The target was the bacterial 16S rRNA (guanine(966)-N(2))-methyltransferase RsmD.

Target sequence: MRIVAGRHKGRPLMAPPGEEIRPTSDRARESLFNILAHGRVGKSDGTGPLHGAVVLDAFCGTGALAAEALSRGAARAILMDNSPAALDVARANLKAIGEEGHSFLVLADATEPPAKGATQPPATLVFLDPPYRSGLGGPALAALDGRGWIAEDALAVIETEARDSFDPPDGFELIDERRYGKAKIRFLRKG

Starting minibinder sequence: MSEREEVIELLRKYMGFSPGSAEAVVRMFERDPEGLRSALAMLRIAVAENPEPAEEAPRDYVEGR

A model of the two together, with the target as the first chain:
């Protein structure tokens, strides 16, 4: 797995076999970040969602989405996962690219998150890529919002199965979605 | 030195992993021989670019309570 663009383009990242990047997975990640960079999912003032973003990667795994966002101009990344081993991999990946200092790691279940600390800004760009077929993206987004993690006008990006019906949590509006095989990436706006 | 042992050494020496954390990470990758080779390739590149050993870092992740 390699970072696709930005100041860390081409840098390798560790990915365990169960999270090994497949051609469609690489294509989906590249397509996602092309939409974030060039699509009409930016803030209401016309600025894009990546530059200067406070990223929250709610099921971060290896931290690949956070690392790509940082490479492309995000200011900070909050990496949340309920697996200590996953967070260890994510820390190693961030350290290897020199971004550990822009990162904040949280050992938590994103569906039952802690309250956001007073010194952390709320997230402006949120990734929710939960375990396959778990359905946890919507519930996690609602729980994170209820605990202060989500900024007004934030963009949330949820991966779901393509056949799943999806109802946005209260306070969020579906503004776009893209299908990638059996999956969809859904873009939601807070507020 | 085996690939498994080298991954553990690089995680501990250059990434600041405890023995338990290094072992847990290796278990995630060793389910597939290509997984260990991939991890080793990344670690060798990272170490070549920053060859300074790291101090062992405690797991001081913010816990959800």
């Amino acid at each position: 797995m390699r970072i696709v663009a930005g100041r860390h383009k081409g840098r390798p990242l560790m990915a365990p076999p169960g999270e090994e990047i497949r051609p469609t997975s690489d294509r989906a990640r590249e397509s996602l970040f092309n939409i974030l960079a060039h699509g009409r999912v930016g803030k209401s003032d016309g600025t894009g969602p990546l530059h200067g973003a406070v990223v929250l990667d709610a099921f971060c795994g290896t931290g690949a989405l956070a690392a790509e966002a940082l490479s492309r101009g995000a200011a900070r990344a909050i990496l949340m996962d309920n697996s200590p081993a996953a967070l260890d991999v994510a820390r190693a990946n961030l350290k290897a690219i020199g971004e550990e200092g822009h990162s904040f790691l949280v050992l938590a279940d994103a569906t039952e998150p802690p309250a956001k600390g007073a010194t952390q800004p709320p997230a402006t760009l949120v990734f929710l890529d939960p375990p396959y077929r778990s359905g946890l993206g919507g519930p996690a987004l609602a729980a994170l919002d209820g605990r202060g993690w989500i900024a007004e006008d934030a963009l949330a990006v949820i991966e779901t199965e393509a056949r799943d019906s999806f109802d946005p949590p209260d306070g969020f509006e579906l503004i776009d979605e893209r299908r990638y095989g059996k999956a969809k990436i859904r873009f939601l706006r807070k507020g | 030195m085996s690939e498994r042992e080298e991954v553990i050494e690089l995680l501990r020496k250059y990434m600041g992993f405890s023995p338990g954390s290094a072992e847990a990470v290796v278990r995630m990758f060793e389910r597939d021989p290509e997984g260990l080779r991939s991890a080793l390739a990344m670690l060798r590149i990272a170490v070549a670019e920053n060859p300074e050993p790291a101090e062992e870092a405690p797991r001081d992740y913010v816990e959800g309570r």

All structures and effects described here were predicted by computation, and none was verified by measurement.

The predicted effect of F17R on binding, judged against the starting design, was a reduction. The binder's loop residue Phe17 had rested against target Asp88 and Ala92. Arginine might seem a natural partner for the aspartate, but the variant could not be placed reliably on the target, so its contacts were unknown. The starting design remained the parent, the best design so far and the base for the next variant.

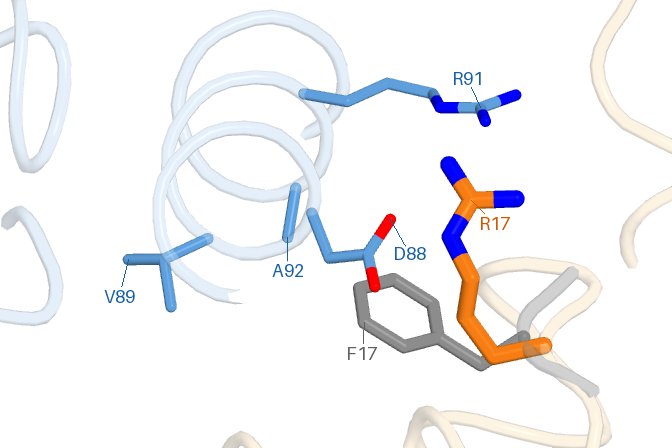
F17R laid onto the parent's pose, with the old side chain gray, the new one orange, and target Asp88, Val89, Arg91 and Ala92 blue. The close-ups each come from a single predicted structure, whose polar contacts are dashed; the text follows the consensus of the predictions, so the two can differ.

Against the target, the variant carrying M15Y and V25F was predicted to perform far worse than the parent. Binder Met15, in helix 1, had touched target Lys95, while binder Val25, in helix 2, had met target Asp88 and Val89. No trustworthy pose emerged. One or both rings may have been too bulky, but their effects could not be separated.

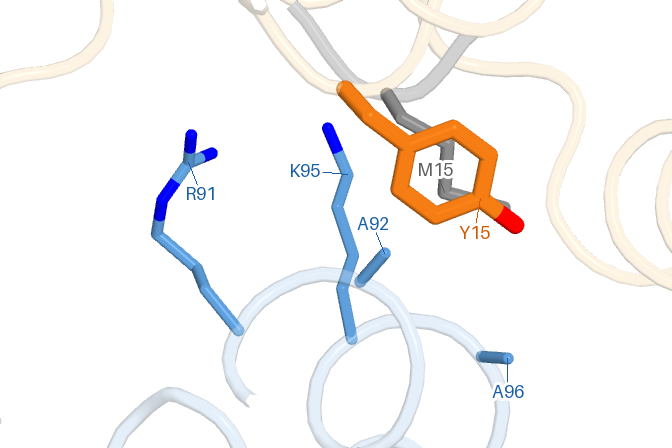
M15Y with target Arg91, Ala92, Lys95 and Ala96.

For M28Y with Y61E, the computed verdict was a loss. Binder Tyr28 kept methionine's contacts with target Ala85 and Val89 and added Pro16 and Ala86. However, binder Tyr61 had lain against target Leu87, Leu105 and Leu107 and hydrogen-bonded to Leu87 and Asp88, whereas Glu61 found no lasting partner. The pose shifted, and the binder's loop lost a salt bridge to target Asp88 and a backbone hydrogen bond to Leu105. A carboxylate probably suited the leucine patch poorly, although neither mutation was tested alone.

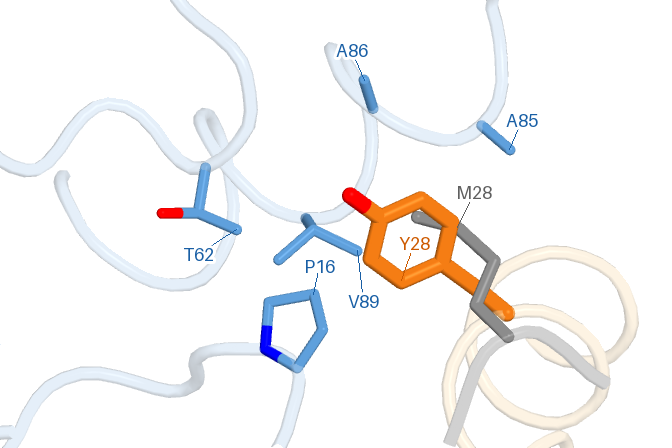
M28Y with target Pro16, Thr62, Ala85, Ala86 and Val89.

Were E63M adopted, the target was expected to be held about equally tightly. The binder's loop residue Glu63 had only grazed target Leu107 and Pro114. Methionine settled against target Lys116 and Trp149, but these contacts brought no evident benefit, and the parent was kept.

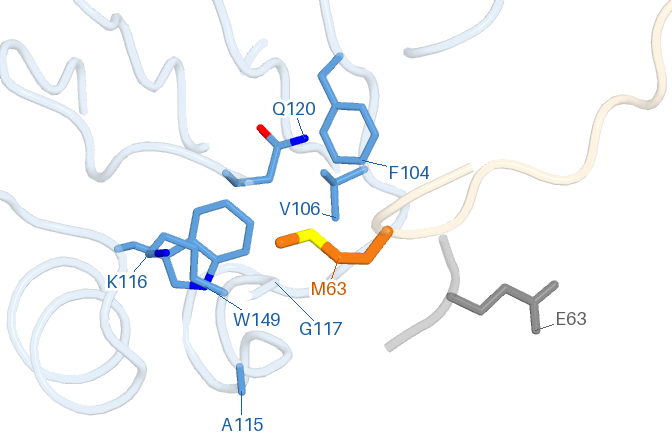
E63M, with the parent laid onto the new pose, beside target Phe104, Val106, Lys116 and Trp149.

Applied to the parent, E63K was binding-neutral in the prediction. Like glutamate, lysine merely brushed target Leu107 and Pro114, suggesting that charge mattered little here.

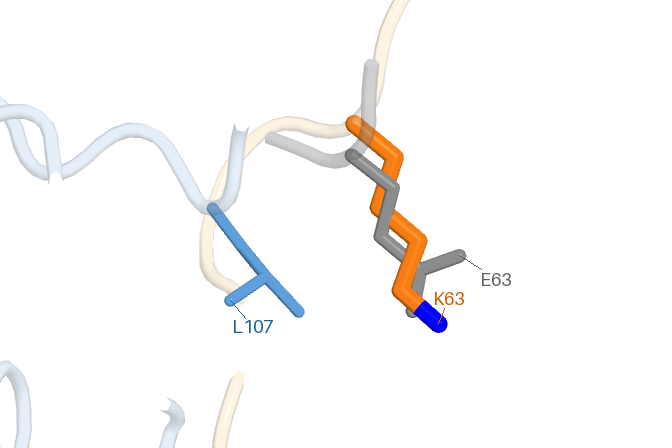
E63K with target Leu107.

In this binder, Y14H was predicted to be neutral for binding. Both rings, on helix 1, made only glancing contact with target Lys95, and tyrosine stayed.

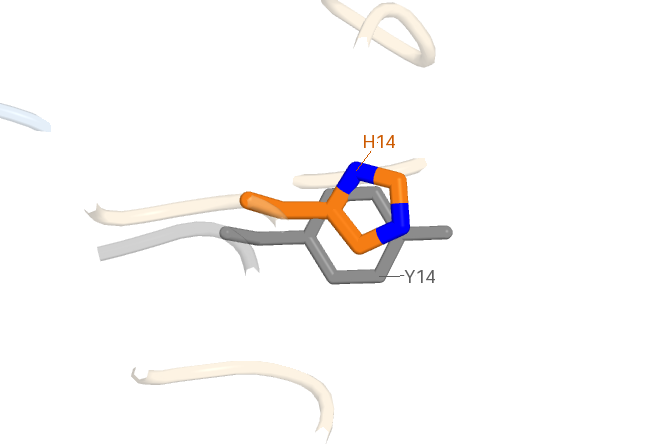
Y14H, with no target residue near enough to draw.

The modelled effect of M42F on binding was a large improvement, and this variant became the parent. In the binder's helix 3, Phe42 met the same target residues as methionine had: Pro12, Leu13, Met14 and Ala96. A rigid, flat ring plausibly filled this hydrophobic site better than a flexible chain. The gain came even though binder Met28 and Ala46 lost touch with target Val89 and Ala96, respectively.

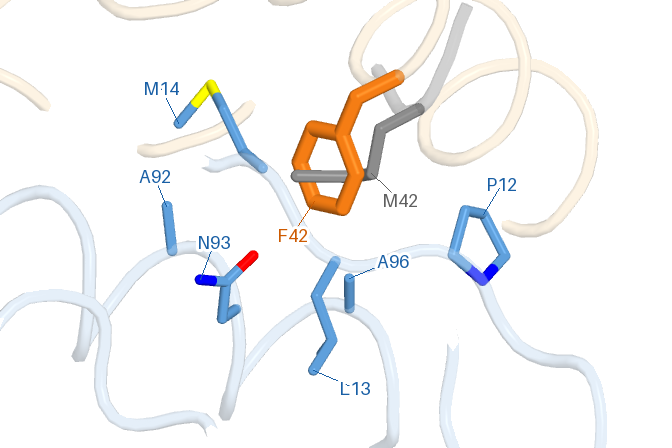
M42F with target Pro12, Leu13, Met14, Ala92, Asn93 and Ala96.

The variant combining A24G and E55P was predicted to perform better than the parent, and both mutations were carried forward. Binder position 24, in helix 2, skimmed target Ala85 before and after, while loop position 55 had no stable contact in either form. Elsewhere, binder Phe17 gained a contact with target Arg91. Proline can stiffen a loop, but the contacts did not clearly explain the gain or show which mutation produced it.

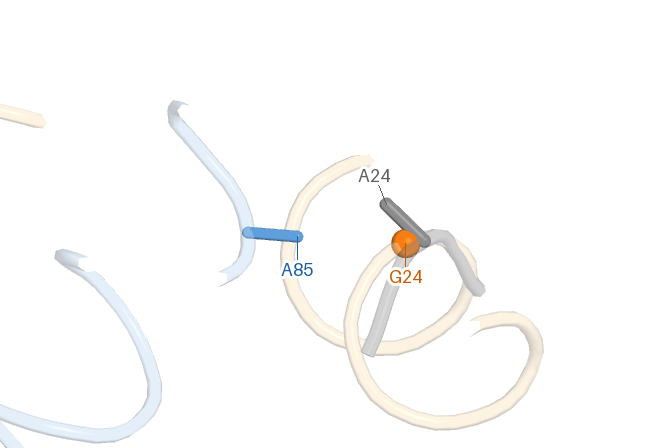
A24G with target Ala85.

For S21R, the computed verdict was a gain, making this variant the parent. In the binder's helix 2, Ser21 had hydrogen-bonded to target Asp88, and arginine formed a salt bridge instead. That attraction apparently outweighed the nearby positive charge of target Arg91. Binder Tyr14 may also have helped, as it now leaned on target Lys95 and made hydrogen bonds to Lys95 and the Ala96 backbone. Meanwhile, binder Phe17, Met28 and Ile45 lost their respective contacts with target Arg91, Pro16 and Pro12.

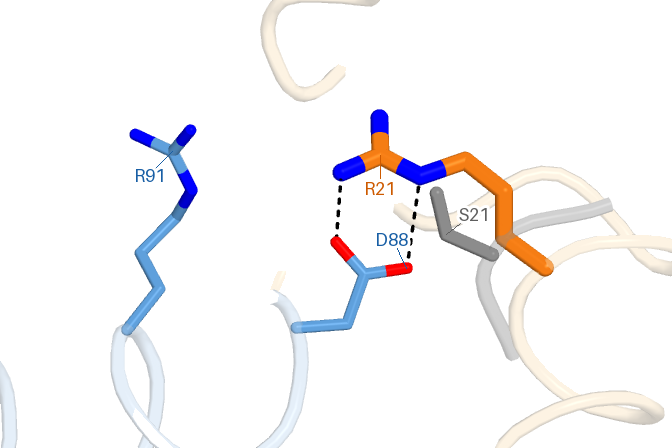
S21R with target Asp88 and Arg91.

With R27E in place, the target was expected to be held about as tightly as before. Neither side chain at this helix 2 position engaged the target steadily, which probably explained why the charge could be reversed. The parent was unchanged.

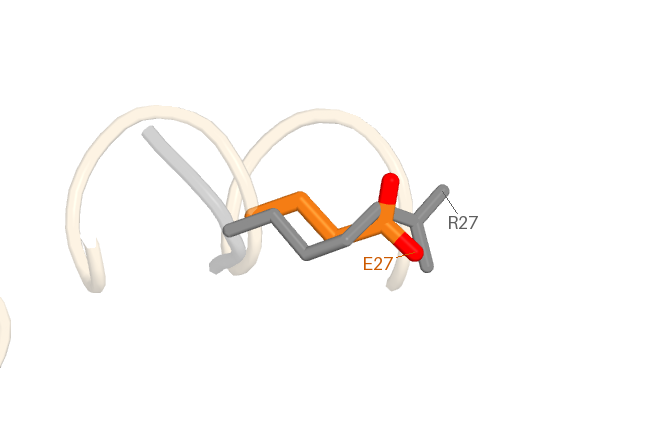
R27E, with no target residue near enough to draw.

Applied to the parent, G20S neither favored nor disfavored modelled binding and was not retained. This helix 2 position had no persistent target contact, with or without the hydroxyl group.

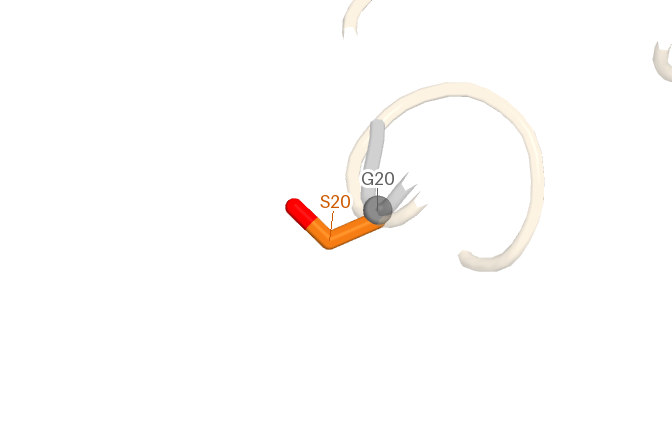
G20S, with no target residue near enough to draw.

Together, G35D and F42W were predicted to be neutral for binding, so neither was kept. Binder Gly35 had scarcely reached target Pro17, whereas Asp35 rested on it and hydrogen-bonded to the Gly18 backbone. Binder Trp42 retained phenylalanine's partners, added target Ala92 and Asn93, and hydrogen-bonded to the Pro12 backbone. Nearby, binder Phe29 traded target Ala15 and Pro16 for Pro17, a contact that binder Met28 also gained and Asp32 lost. This rearrangement may have offset the new interactions.

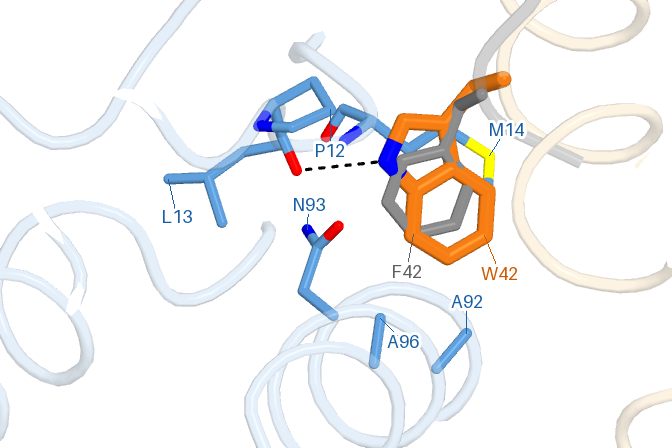
F42W with target Pro12, Leu13, Met14, Ala92, Asn93 and Ala96.

The predicted effect of R21P with Y61R on binding was a large reduction. Binder Pro21 gave up the salt bridge and hardly touched target Asp88, while binder Arg61 abandoned tyrosine's contacts with target Leu87, Leu105 and Leu107. The pose moved, and binder Tyr14 released target Lys95 and Ala96, although binder Phe17 and Val25 gained contacts. Either mutation could have been responsible, since proline can distort a helix and a charged side chain is a poor match for leucines.

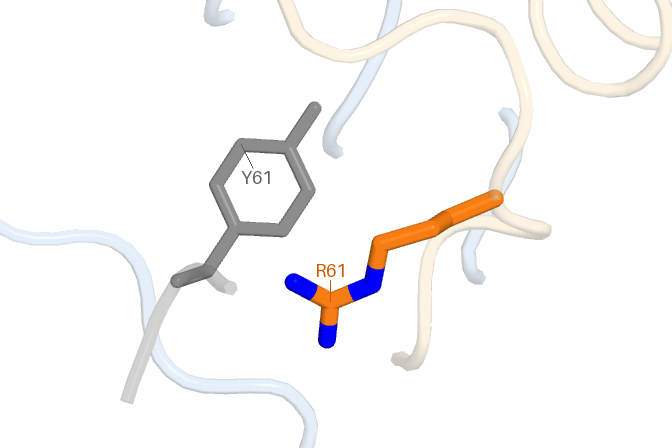
Y61R, with the parent laid onto the new pose and no target residue near enough to draw.

Against the target, the L11V variant was predicted to perform on a par with the parent, which was kept. Binder Leu11, in helix 1, had only just reached target Met14. The shorter valine lost that marginal contact at no apparent cost.

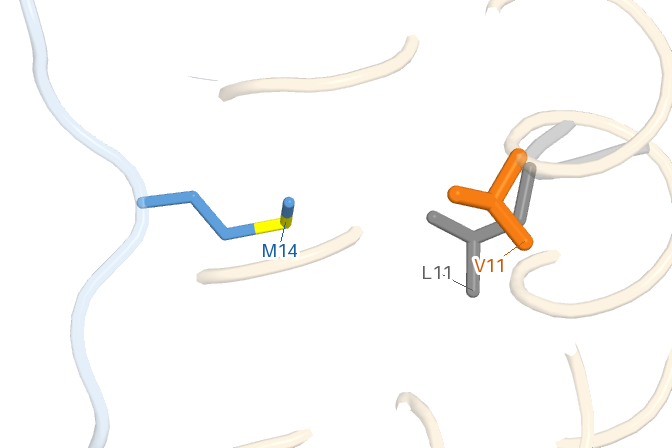
L11V with target Met14.

For R31Y, the computed verdict was neutral, and arginine stayed. Neither residue at this loop position held a steady target contact. Binder Met28 and Phe29 picked up target Pro17, and binder Asp32 hydrogen-bonded to the target's Gly18 backbone, but Phe29 left target Ala15, Pro16 and Val89. These exchanges may have cancelled out.

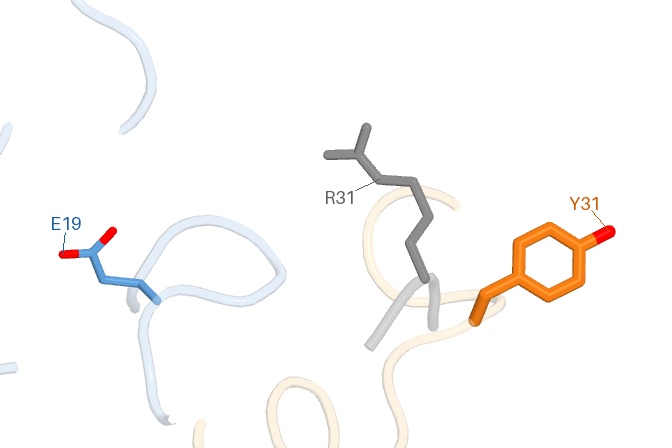
R31Y with target Glu19.

Were M15E and E63M adopted, the target was expected to be held more weakly. In the parent, binder Met15 lay against target Arg91, Ala92 and Lys95. Glutamate formed a salt bridge with Arg91, stayed against Ala92 and hydrogen-bonded to its backbone, but lost Lys95. Binder position 63 moved from target Phe104 to Leu107. Because E63M alone had been neutral, albeit in an earlier parent, M15E was the likelier cause. Its new polar bonds may not have repaid the cost of stripping water from a carboxylate.

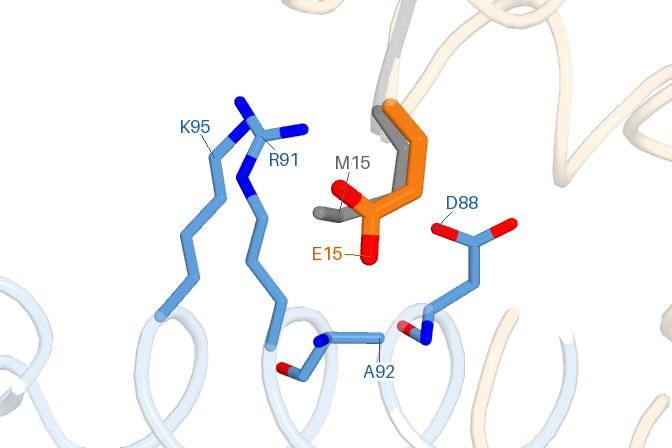
M15E with target Asp88, Arg91, Ala92 and Lys95.

The best design overall carried S21R, A24G, M42F and E55P. It was predicted to bind far better than the starting design, and its interface was modelled with confidence.

Final sequence: MSEREEVIELLRKYMGFSPGRAEGVVRMFERDPEGLRSALAFLRIAVAENPEPAPEAPRDYVEGR

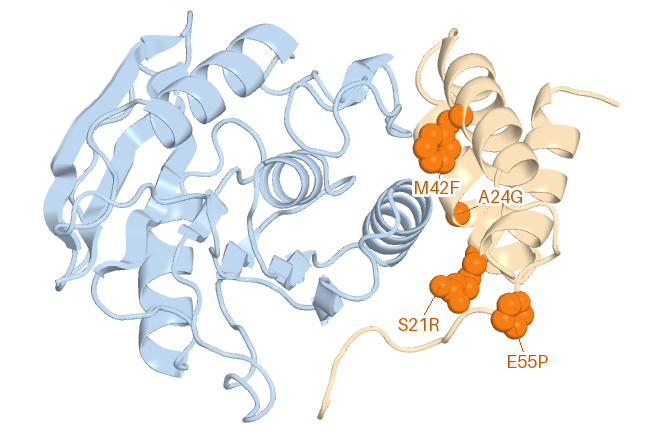
The final complex, with the target pale blue, the binder pale orange, and side chains that differ from the start as orange spheres.

For this target, the predictions favored hydrophobic coverage supported by well-placed positive charges. The clearest preference was for an aromatic ring at binder position 42, against target Pro12, Leu13, Met14 and Ala96. Phenylalanine sufficed, and tryptophan, tested only alongside G35D, brought no further gain. Arginine was favored over serine at binder position 21, opposite target Asp88. Binder Gly24 and Pro55 were supported only as a pair.

The modelled interface also rested on binder Tyr61 against the target's leucine patch, and on binder Tyr14, Met15 and Phe17 along the target helix bearing Asp88 and Lys95. The binder's nonpolar Val25, Met28 and Phe29 surrounded target Val89, its Ala39 and Leu43 covered target Met14, and its Glu49 paired with target Arg11.

The predictions disfavored arginine at binder position 17. They also disfavored variants with a charge at binder position 61, glutamate or tyrosine at 15, proline at 21, phenylalanine at 25 or tyrosine at 28, although each of these came with a second mutation. Single mutations at peripheral binder positions 11, 20, 27, 31 and 63 made little predicted difference.